# Editing an antibody Fv against a Caballeronia histidine kinase

Target, from a Caballeronia PAS/PAC sensor hybrid histidine kinase: MVRVLVVDDEPAIADSLSIILKDAGYEVASAADGRSALAMATEWRPDIILSDLTMPRMGGEELLRRLKRTHALAHVPMIAMSALAPRAGLGFAGFLQKPFSILAMLKLIKKTAS

Starting antibody Fv: VH: QVQLVQSGAEVKKPGSSVKVSCKASGGSISLLAISWVRQAPGQGLEWMGWILRVFGKRNYAQKFQGRVIITADESSNTAYMELNSLKSEDTAVYYCAKHILELDAKGFGIRVSYIDIWGQGTMVTVSS VL: DIVLTQTPLSLPVSLGDQASISCRSSQSLVDRNGKNQFHWYLQKPGQSPKLLIYKVSNRASGVPDRFSGSGSGTDFTLKISRVEAEDLGVYFCSQVGGPGTITFGAGTKLELK

Here is the predicted structure of the unmutated complex.
């Protein structure tokens, strides 16, 4: 079962995305910021990270940098969710511009996990 | 791609009920927001309600509240619309329709957006 | 409740004409993100409605560029630069409200003179 880590500082969003992803057949964990996401990723070893970019303390860009510097996690693809596209060349595996369709998200996750 | 295929035409007497089915293919009914929209002969489109099964949510138009029941069955991948206490003015084509379901930019989370796929329609005729 | 008023209700045209359809909302359709949840559907004779334009100005897949949508707030317009026979039918404007309620305009029948 593919493991998806959802990272979003809004609990209602993280919960809704978790429900959708579980219904779609994924194993799901969530984190409220980049710091807790990094801790969770280290212990739980997700196959994919779906993360908002704008979060307090540690945002999604810094989370990406830290994942790439962590040997066990450097190859885990990270999909960004944001109102604005991230800077080119940062190394996100994909990007979902808000507002985005849930089916588009599921399609991108499936493509990225294969 | 998602497709919606509806049950066949029905002829009903006043005071009875009708239950129209809408079978989805190309996607799980639990993850689809499905509306029912009707069109009386020569008339416009009238929204009746929608269901989003994965969250256990239903939303009915006030005009139909108390008369319409919208359900979804995951095992058959089928949505249903039941309209009770039929009158002649309920004679219409009934459509099921799939919305785009979106994550909102801020504040709302997951919301129902525009309709992108329509079923073929089911004619329901109510006559004595 | 939001009311959408379409004008005209009937629009007779010759093929090749430019056509313009108006839809006016009783309330502003700008949501808390600054976007309008306003859409157009086309129902050709004997068919189900189909999505034509979503979120004011975005053409659905397969919709030719002779169709354009514009507007904001309360006033919205659909234009067809050169009407073709396949464009005939009834055009409905629609909105999706904050609580997820859906409203349609009464429709505009585009028909040959």
């Amino acid at each position: 079962m593919v493991r998806v880590l959802v990272v979003d500082d809004e609990p209602a969003i993280a919960d809704s995305l978790s429900i959708i992803l579980k219904d779609a057949g994924y194993e799901v964990a969530s984190a409220a910021d980049g710091r807790s996401a990094l801790a969770m990723a280290t212990e739980w070893r997700p196959d994919i990270i779906l993360s908002d970019l704008t979060m307090p303390r540690m945002g999604g860009e810094e989370l990406l940098r830290r994942l790439k510097r962590t040997h066990a996690l450097a190859h885990v693809p990270m999909i960004a969710m944001s109102a604005l596209a991230p800077r080119a060349g940062l190394g996100f595996a994909g990007f979902l511009q808000k507002p985005f369709s849930i089916l588009a998200m599921l399609k991108l996750i499936k493509k990225t996990a294969s | 791609q998602v497709q919606l295929v509806q049950s066949g035409a029905e002829v009903k007497k006043p005071g009875s009920s009708v239950k129209v089915s809408c079978k989805a293919s190309g996607g799980s009914i639990s993850l689809l927001a499905i509306s029912w929209v009707r069109q009386a002969p020569g008339q416009g489109l009238e929204w009746m309600g929608w269901i989003l099964r994965v969250f256990g949510k239903r939303n009915y138009a006030q005009k139909f509240q108390g008369r319409v029941i919208i359900t979804a069955d995951e095992s058959s991948n089928t949505a249903y619309m039941e309209l009770n206490s039929l009158k002649s003015e309920d004679t219409a084509v009934y459509y099921c329709a799939k919305h785009i379901l979106e994550l909102d930019a801020k504040g709302f989370g997951i919301r129902v957006s525009y309709i992108d796929i329509w079923g073929q329609g089911t004619m329901v005729t109510v006559s004595s | 409740d939001i009311v959408l008023t379409q004008t005209p209700l009937s629009l007779p045209v010759s093929l090749g004409d430019q056509a313009s359809i108006s839809c006016r909302s009783s309330q502003s359709l700008v949501d808390r993100n600054g976007k309008n949840q306003f859409h157009w559907y086309l129902q050709k004779p004997g068919q189900s409605p189909k999505l034509l334009i979503y979120k004011v100005s975005n053409r659905a897949s397969g919709v030719p560029d002779r169709f354009s949508g514009s507007g904001s707030g309360t006033d919205f317009t659909l234009k067809i630069s050169r009407v073709e026979a396949e464009d005939l039918g009834v055009y409905f404007c629609s909105q999706v409200g904050g609580p997820g309620t859906i409203t349609f305009g009464a429709g505009t029948k585009l028909e040959l003179k």

Residues are numbered sequentially along each chain. All structures and affinity changes were computed, and none was tested by experiment.

The site had two parts. On a target helix, heavy-chain CDR-H1 and CDR-H2 covered Ser16, Ile19, Ile20, Asp23 and Ala24. Nearby, CDR-H3 lay against target Ile13, Phe100, Ser101 and Ile102, with heavy-chain Leu101 and Leu103 forming backbone hydrogen bonds to Ile102 and Phe100, respectively.

Each round edited the reference, meaning the best design so far, and was judged against it.

## Round 1: heavy-chain Leu101→Val + Gly109→Phe

These CDR-H3 edits were expected to enhance affinity, and the variant became the reference. The shorter Val101 kept both the backbone bond and the packing with target Ile102, while Phe109, like glycine, only grazed target Ile13.

Elsewhere, heavy-chain Leu32 gained contact with target Leu103, and heavy-chain Leu103 with target Lys98. Heavy-chain Ile110 shifted from target Ile20 to Ser16, and heavy-chain Glu102 eased off target Phe100. The benefit may have come from this resettling, though neither edit could be credited alone.

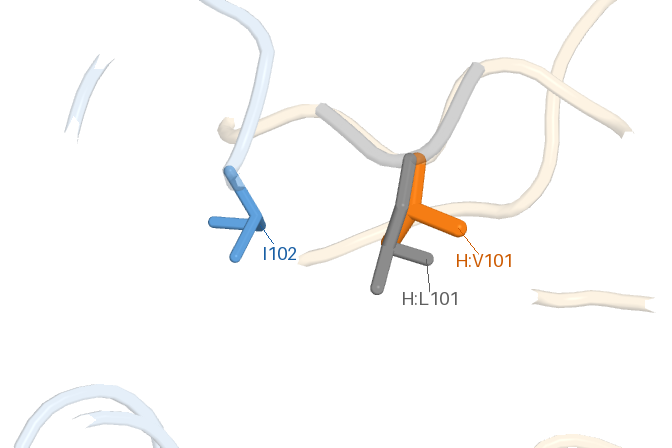
Heavy-chain Leu101→Val beside target Ile102, with the old side chain gray, the new one orange and the target blue. In every panel, a dashed line is a polar contact in that particular model; a bond that most other predictions lack is treated as absent in the text.

## Round 2: heavy-chain Leu31→Lys + Phe55→Leu

This pair was expected to reduce affinity sharply and was discarded. In CDR-H1, Leu31 had rested against target Ile20, Asp23 and Ala24; lysine instead formed a salt bridge with Asp23 and reached Leu106. In CDR-H2, Leu55 kept phenylalanine's partners. An exposed salt bridge may have been poor compensation for lost hydrophobic cover.

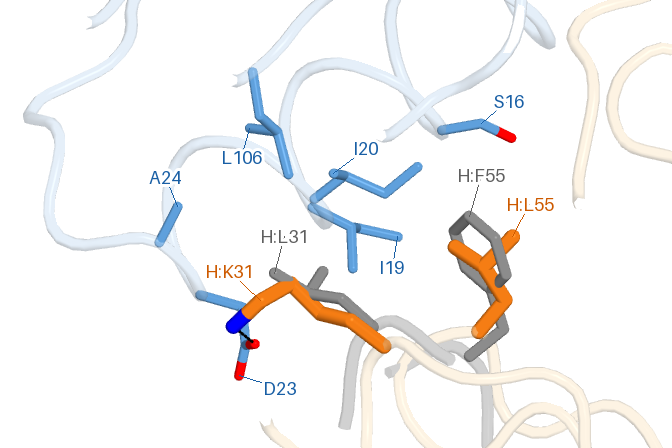
Heavy-chain Leu31→Lys + Phe55→Leu with target Ser16, Ile19, Ile20, Asp23, Ala24 and Leu106.

## Round 3: heavy-chain Leu103→Val + Gly107→Ser

A large reduction in affinity was expected from these CDR-H3 edits, so the reference stood. Val103 kept its backbone bond and packing with target Phe100 but, one carbon shorter, lost Ile13 and Lys98. Ser107 gave up glycine's faint contacts with target Glu10, Ile13 and Lys98. Either loss could have mattered.

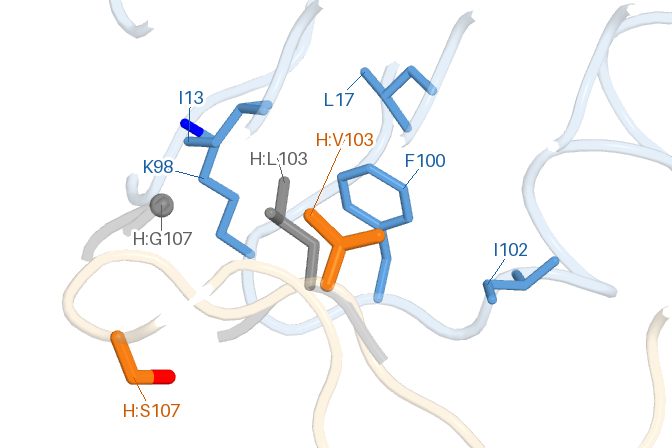
Heavy-chain Leu103→Val + Gly107→Ser near target Ile13, Lys98 and Phe100.

## Round 4: heavy-chain Phe55→Leu + light-chain Gly98→His

This pair was expected to enhance affinity and was carried forward. Leu55 still covered target Ser16, Ile19 and Ile20, so this largely aliphatic patch did not appear to need a ring. Heavy-chain Val54 gained target Ile20, while heavy-chain Leu31 traded it for Leu106. His98, in CDR-L3, made no lasting target contact, and its share was unclear. The result pointed to Lys31 as the likelier liability in round 2.

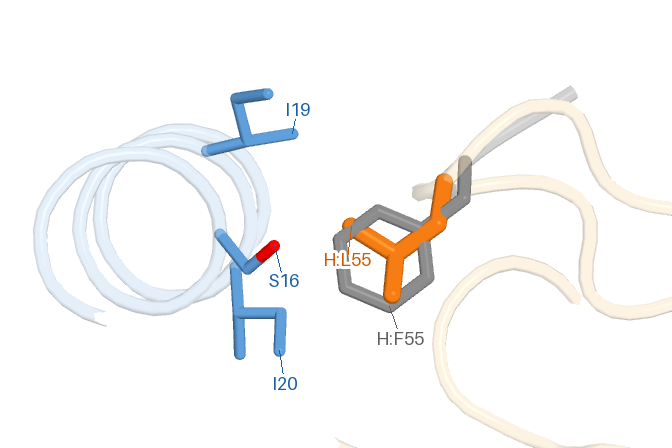
Heavy-chain Phe55→Leu with target Ser16, Ile19 and Ile20.

## Round 5: heavy-chain Leu103→Val + light-chain Leu29→Met

Together these edits were expected to reduce affinity, and neither was kept. Val103 again lost target Ile13 and Lys98. Light-chain position 29, in CDR-L1, had no stable target contact with either side chain, making the lost packing the more visible explanation.

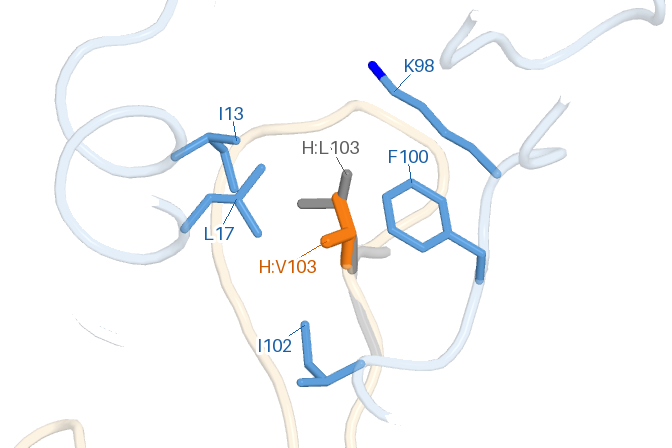
Heavy-chain Leu103→Val near target Ile13, Lys98 and Phe100.

## Round 6: heavy-chain Leu55→Phe + Leu103→Met

The combination was expected to reduce affinity greatly and was dropped. Met103 kept all of leucine's contacts and added target Leu17, while Phe55 accompanied a reversal of the neighboring shifts from round 4. The contacts did not explain so large a decline, although ordering a flexible methionine may have carried a cost.

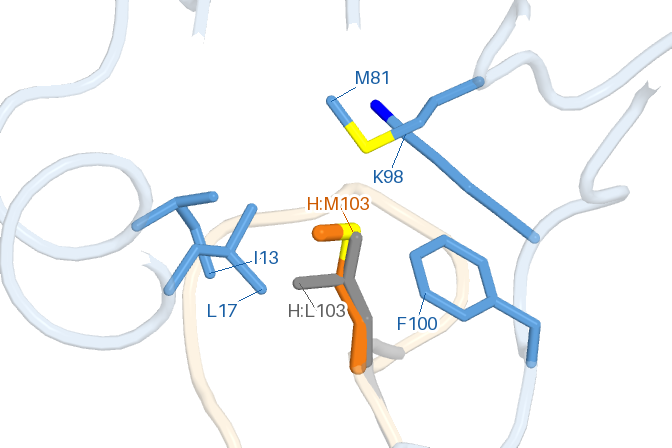
Heavy-chain Leu103→Met among target Ile13, Leu17, Met81, Lys98 and Phe100.

## Round 7: heavy-chain Leu103→Val + Ala105→Ser

Sharply reduced affinity was expected, leaving the reference unchanged. Val103 held only target Phe100. Farther along CDR-H3, Ala105 had set its methyl group against target Pro99, whereas the polar serine merely brushed Lys98. The two packing losses may have compounded each other.

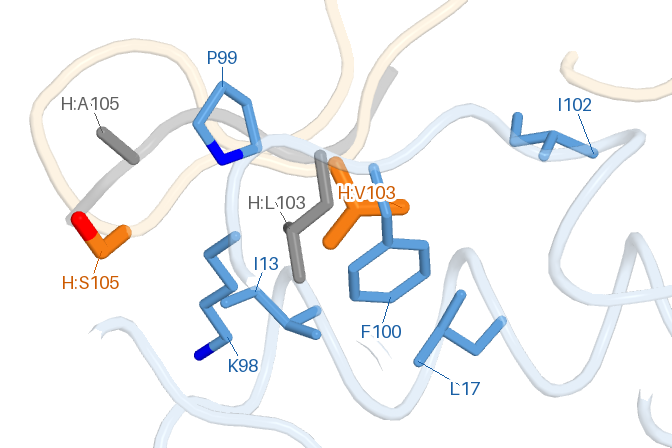
Heavy-chain Leu103→Val + Ala105→Ser near target Ile13, Lys98, Pro99 and Phe100.

## Round 8: heavy-chain Leu103→Val + light-chain Asn33→Asp

These edits were expected to leave affinity about unchanged, and the reference was retained. This time Val103 lost target Lys98 but kept Ile13 as well as Phe100, suggesting that reaching Ile13 mattered. Neither asparagine nor aspartate in CDR-L1 engaged the target steadily, though an indirect effect of the new charge remained possible.

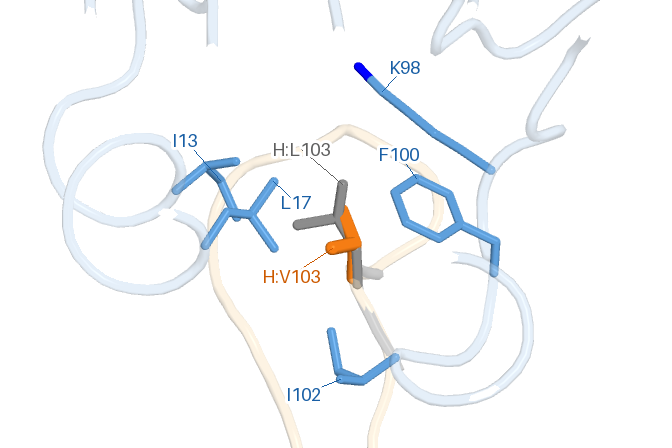
Heavy-chain Leu103→Val with target Ile13, Leu17, Lys98 and Phe100.

## Round 9: heavy-chain Asp104→Thr + light-chain Pro99→Ser

A reduction in affinity was expected, and the pair was set aside. Thr104 skimmed target Lys98 and Pro99 as aspartate had, and the CDR-L3 position still lacked a steady contact. Packing offered no clear cause. Removing a negative charge near target Lys98, or a loop-stiffening proline, might have contributed.

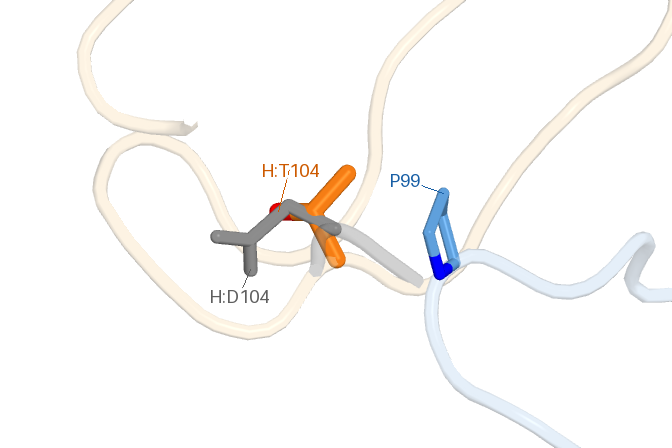
Heavy-chain Asp104→Thr beside target Pro99.

## Round 10: heavy-chain His99→Asn + Leu103→Val

This pairing was expected to reduce affinity and was not adopted. Position 99, at the base of CDR-H3, had no persistent target contact before or after. Val103 lost target Ile13 and Lys98, and heavy-chain Ile110 lost target Ile102. New packing by heavy-chain Glu102 and Ala105 apparently failed to compensate.

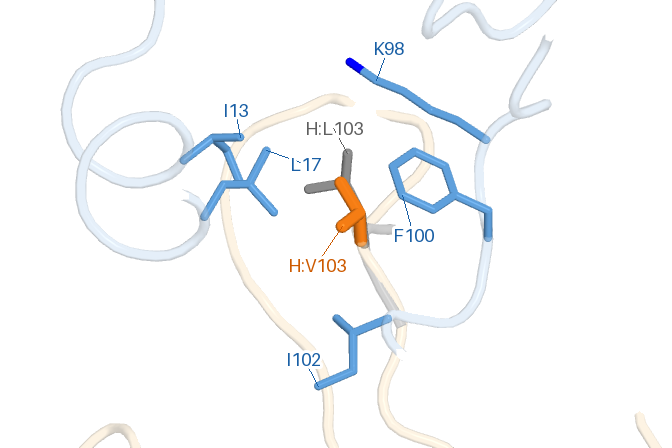
Heavy-chain Leu103→Val near target Ile13, Lys98, Phe100 and Ile102.

## Round 11: heavy-chain Asp104→Thr + light-chain Leu29→Met

The two edits were expected to reduce affinity markedly, so the reference stayed. Thr104 remained at the fringe of target Lys98 and Pro99, and Met29 found no steady partner. Heavy-chain Leu103, however, lost its packing against Lys98. As in round 9, the missing aspartate was a plausible but unproven cause.

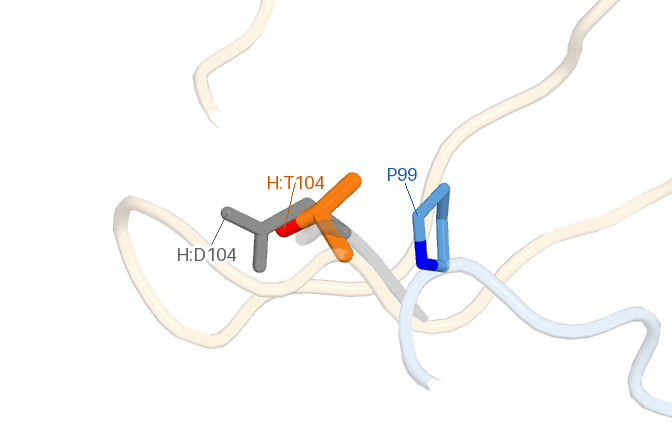
Heavy-chain Asp104→Thr next to target Pro99.

## Round 12: heavy-chain Leu32→Arg + Glu102→Asp

Greatly reduced affinity was expected, and both edits were rejected. Arg32, in CDR-H1, packed against target Leu103, which leucine had only grazed. The shorter Asp102, in CDR-H3, lost a faint contact with target Ile102. Its neighbor, heavy-chain Leu103, exchanged target Ile13 and Lys98 for Ile102, suggesting that the loop had settled less favorably.

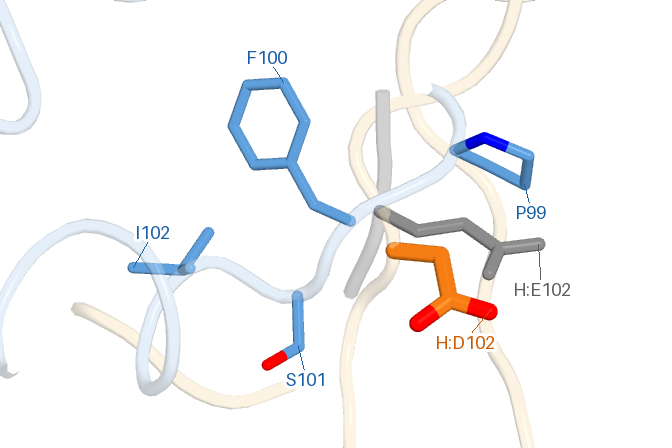
Heavy-chain Glu102→Asp along target Pro99, Phe100, Ser101 and Ile102.

## Round 13: heavy-chain Leu31→Arg + Leu103→Lys

These substitutions were expected to reduce affinity severely and were discarded. The variant could not be placed reliably on the target, so its contacts were unknown. Leu31 had lain against target Asp23 and Leu106, and heavy-chain Leu103 against target Ile13, Lys98 and Phe100. Positive charges probably suited the nonpolar parts of these surfaces poorly.

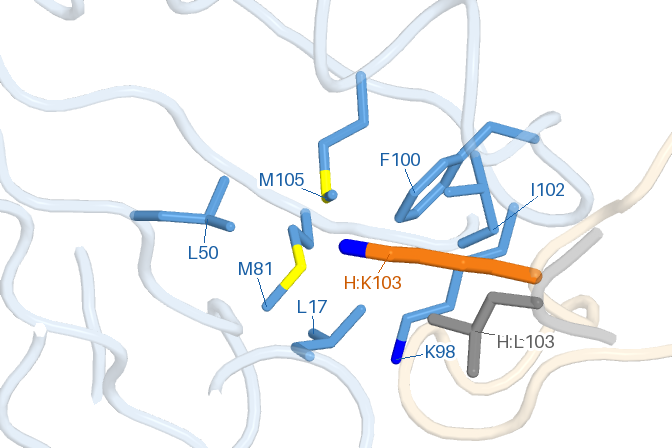
Heavy-chain Leu103→Lys, laid onto the earlier design's pose, near target Leu17, Lys98, Phe100 and Ile102.

## Round 14: heavy-chain Leu32→Tyr + Glu102→Ser

A steep reduction in affinity was expected, and the reference held. No dependable binding arrangement emerged. Leu32 had only brushed target Leu103, and Glu102 the target stretch from Pro99 to Ile102, so the old contacts did not account for the decline.

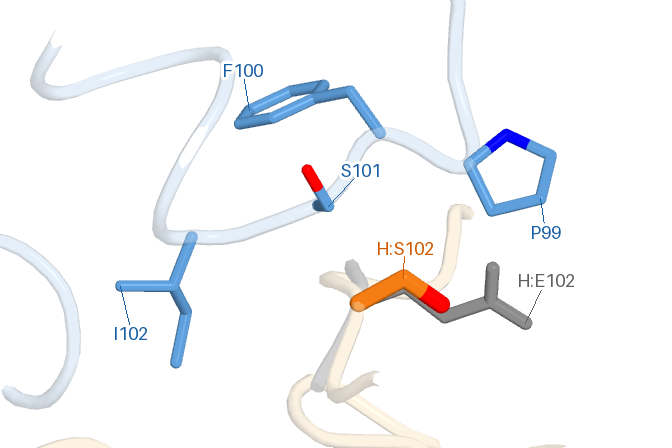
Heavy-chain Glu102→Ser with target Pro99, Phe100, Ser101 and Ile102.

## Round 15: heavy-chain Val101→Ala + Gly107→Val

This combination was expected to reduce affinity strongly and was dropped. Ala101 preserved the backbone bond to target Ile102 but lost the side-chain packing, presumably because a methyl group was too short. Val107 lost glycine's light contacts, and heavy-chain Leu103 slipped off target Lys98.

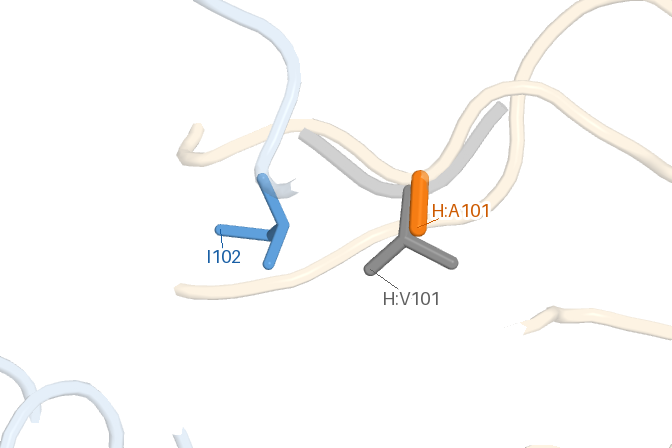
Heavy-chain Val101→Ala beside target Ile102.

## Round 16: heavy-chain Ser30→Asn + Leu103→Val

Reduced affinity was expected, so neither edit was kept. Asn30, in CDR-H1, maintained serine's hydrogen bond to target Asp23 and added packing there. That gain was apparently outweighed as Val103 lost target Ile13 and Lys98, while heavy-chain Leu31 and Ile110 lost target Leu106 and Ile102, respectively.

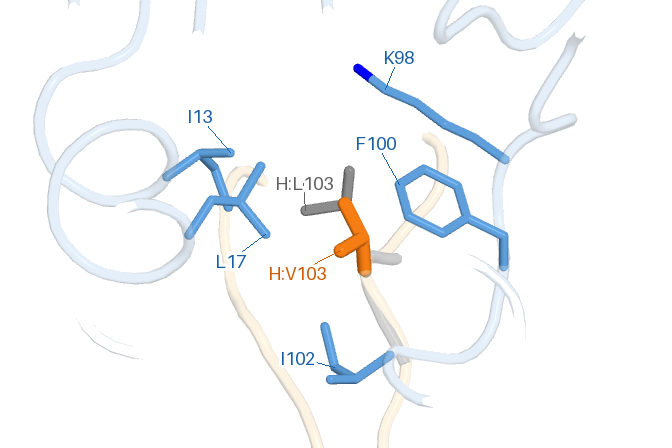
Heavy-chain Leu103→Val among target Ile13, Lys98, Phe100 and Ile102.

## Round 17: heavy-chain Lys106→Gly + Gly107→Pro

These adjacent CDR-H3 edits were expected to reduce affinity and were not retained. Both positions lost their slight target contacts, and heavy-chain Leu103 moved from target Ile13 to Leu17. Proline restricts the backbone far more than glycine and may have reshaped the loop.

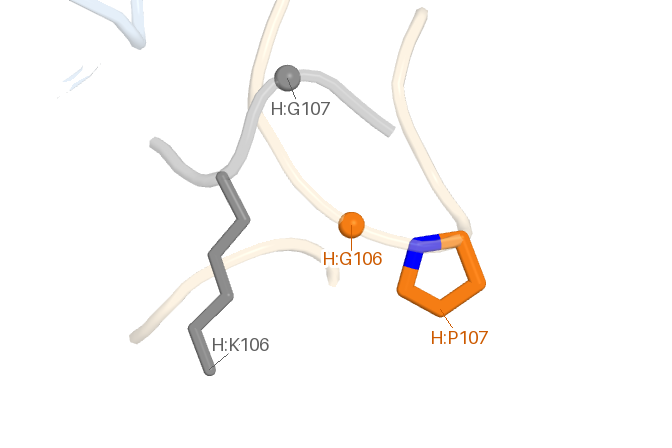
Heavy-chain Lys106→Gly + Gly107→Pro, with the old binder laid onto the new pose and no target residue close enough to draw.

## The final design

The round 4 design was the best overall and was expected to have higher affinity than the start. It carried heavy-chain Phe55→Leu + Leu101→Val + Gly109→Phe and light-chain Gly98→His.

Final antibody Fv: VH: QVQLVQSGAEVKKPGSSVKVSCKASGGSISLLAISWVRQAPGQGLEWMGWILRVLGKRNYAQKFQGRVIITADESSNTAYMELNSLKSEDTAVYYCAKHIVELDAKGFFIRVSYIDIWGQGTMVTVSS VL: DIVLTQTPLSLPVSLGDQASISCRSSQSLVDRNGKNQFHWYLQKPGQSPKLLIYKVSNRASGVPDRFSGSGSGTDFTLKISRVEAEDLGVYFCSQVGHPGTITFGAGTKLELK

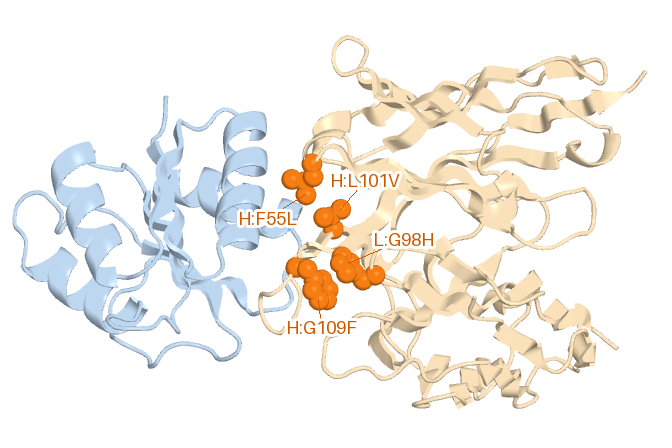
The final complex, with the target pale blue, the binder pale orange and side chains changed from the start as orange spheres.

## What this target wants from a binder

Because edits came in pairs, preferences at single positions remained inferences. The predictions favored a CDR-H3 that bonded its backbone to target Phe100 and Ile102 and added aliphatic packing. That meant valine at heavy-chain 101 against target Ile102, and leucine at heavy-chain 103 spanning target Ile13, Lys98 and Phe100. Heavy-chain Ala105 and Ile110 supplied further nonpolar contact, and Glu102, Asp104 and Gly107 seemed worth keeping despite touching little.

Along the target helices, the predictions favored hydrophobic heavy-chain Leu31, Val54 and Leu55, with Ser30 hydrogen-bonded to target Asp23. They disfavored variants with positive charge at heavy-chain 31, 32 or 103, alanine at 101, methionine at 103, or serine, valine or proline at 107. Valine at heavy-chain 103 matched the reference only in the variant where it still reached target Ile13.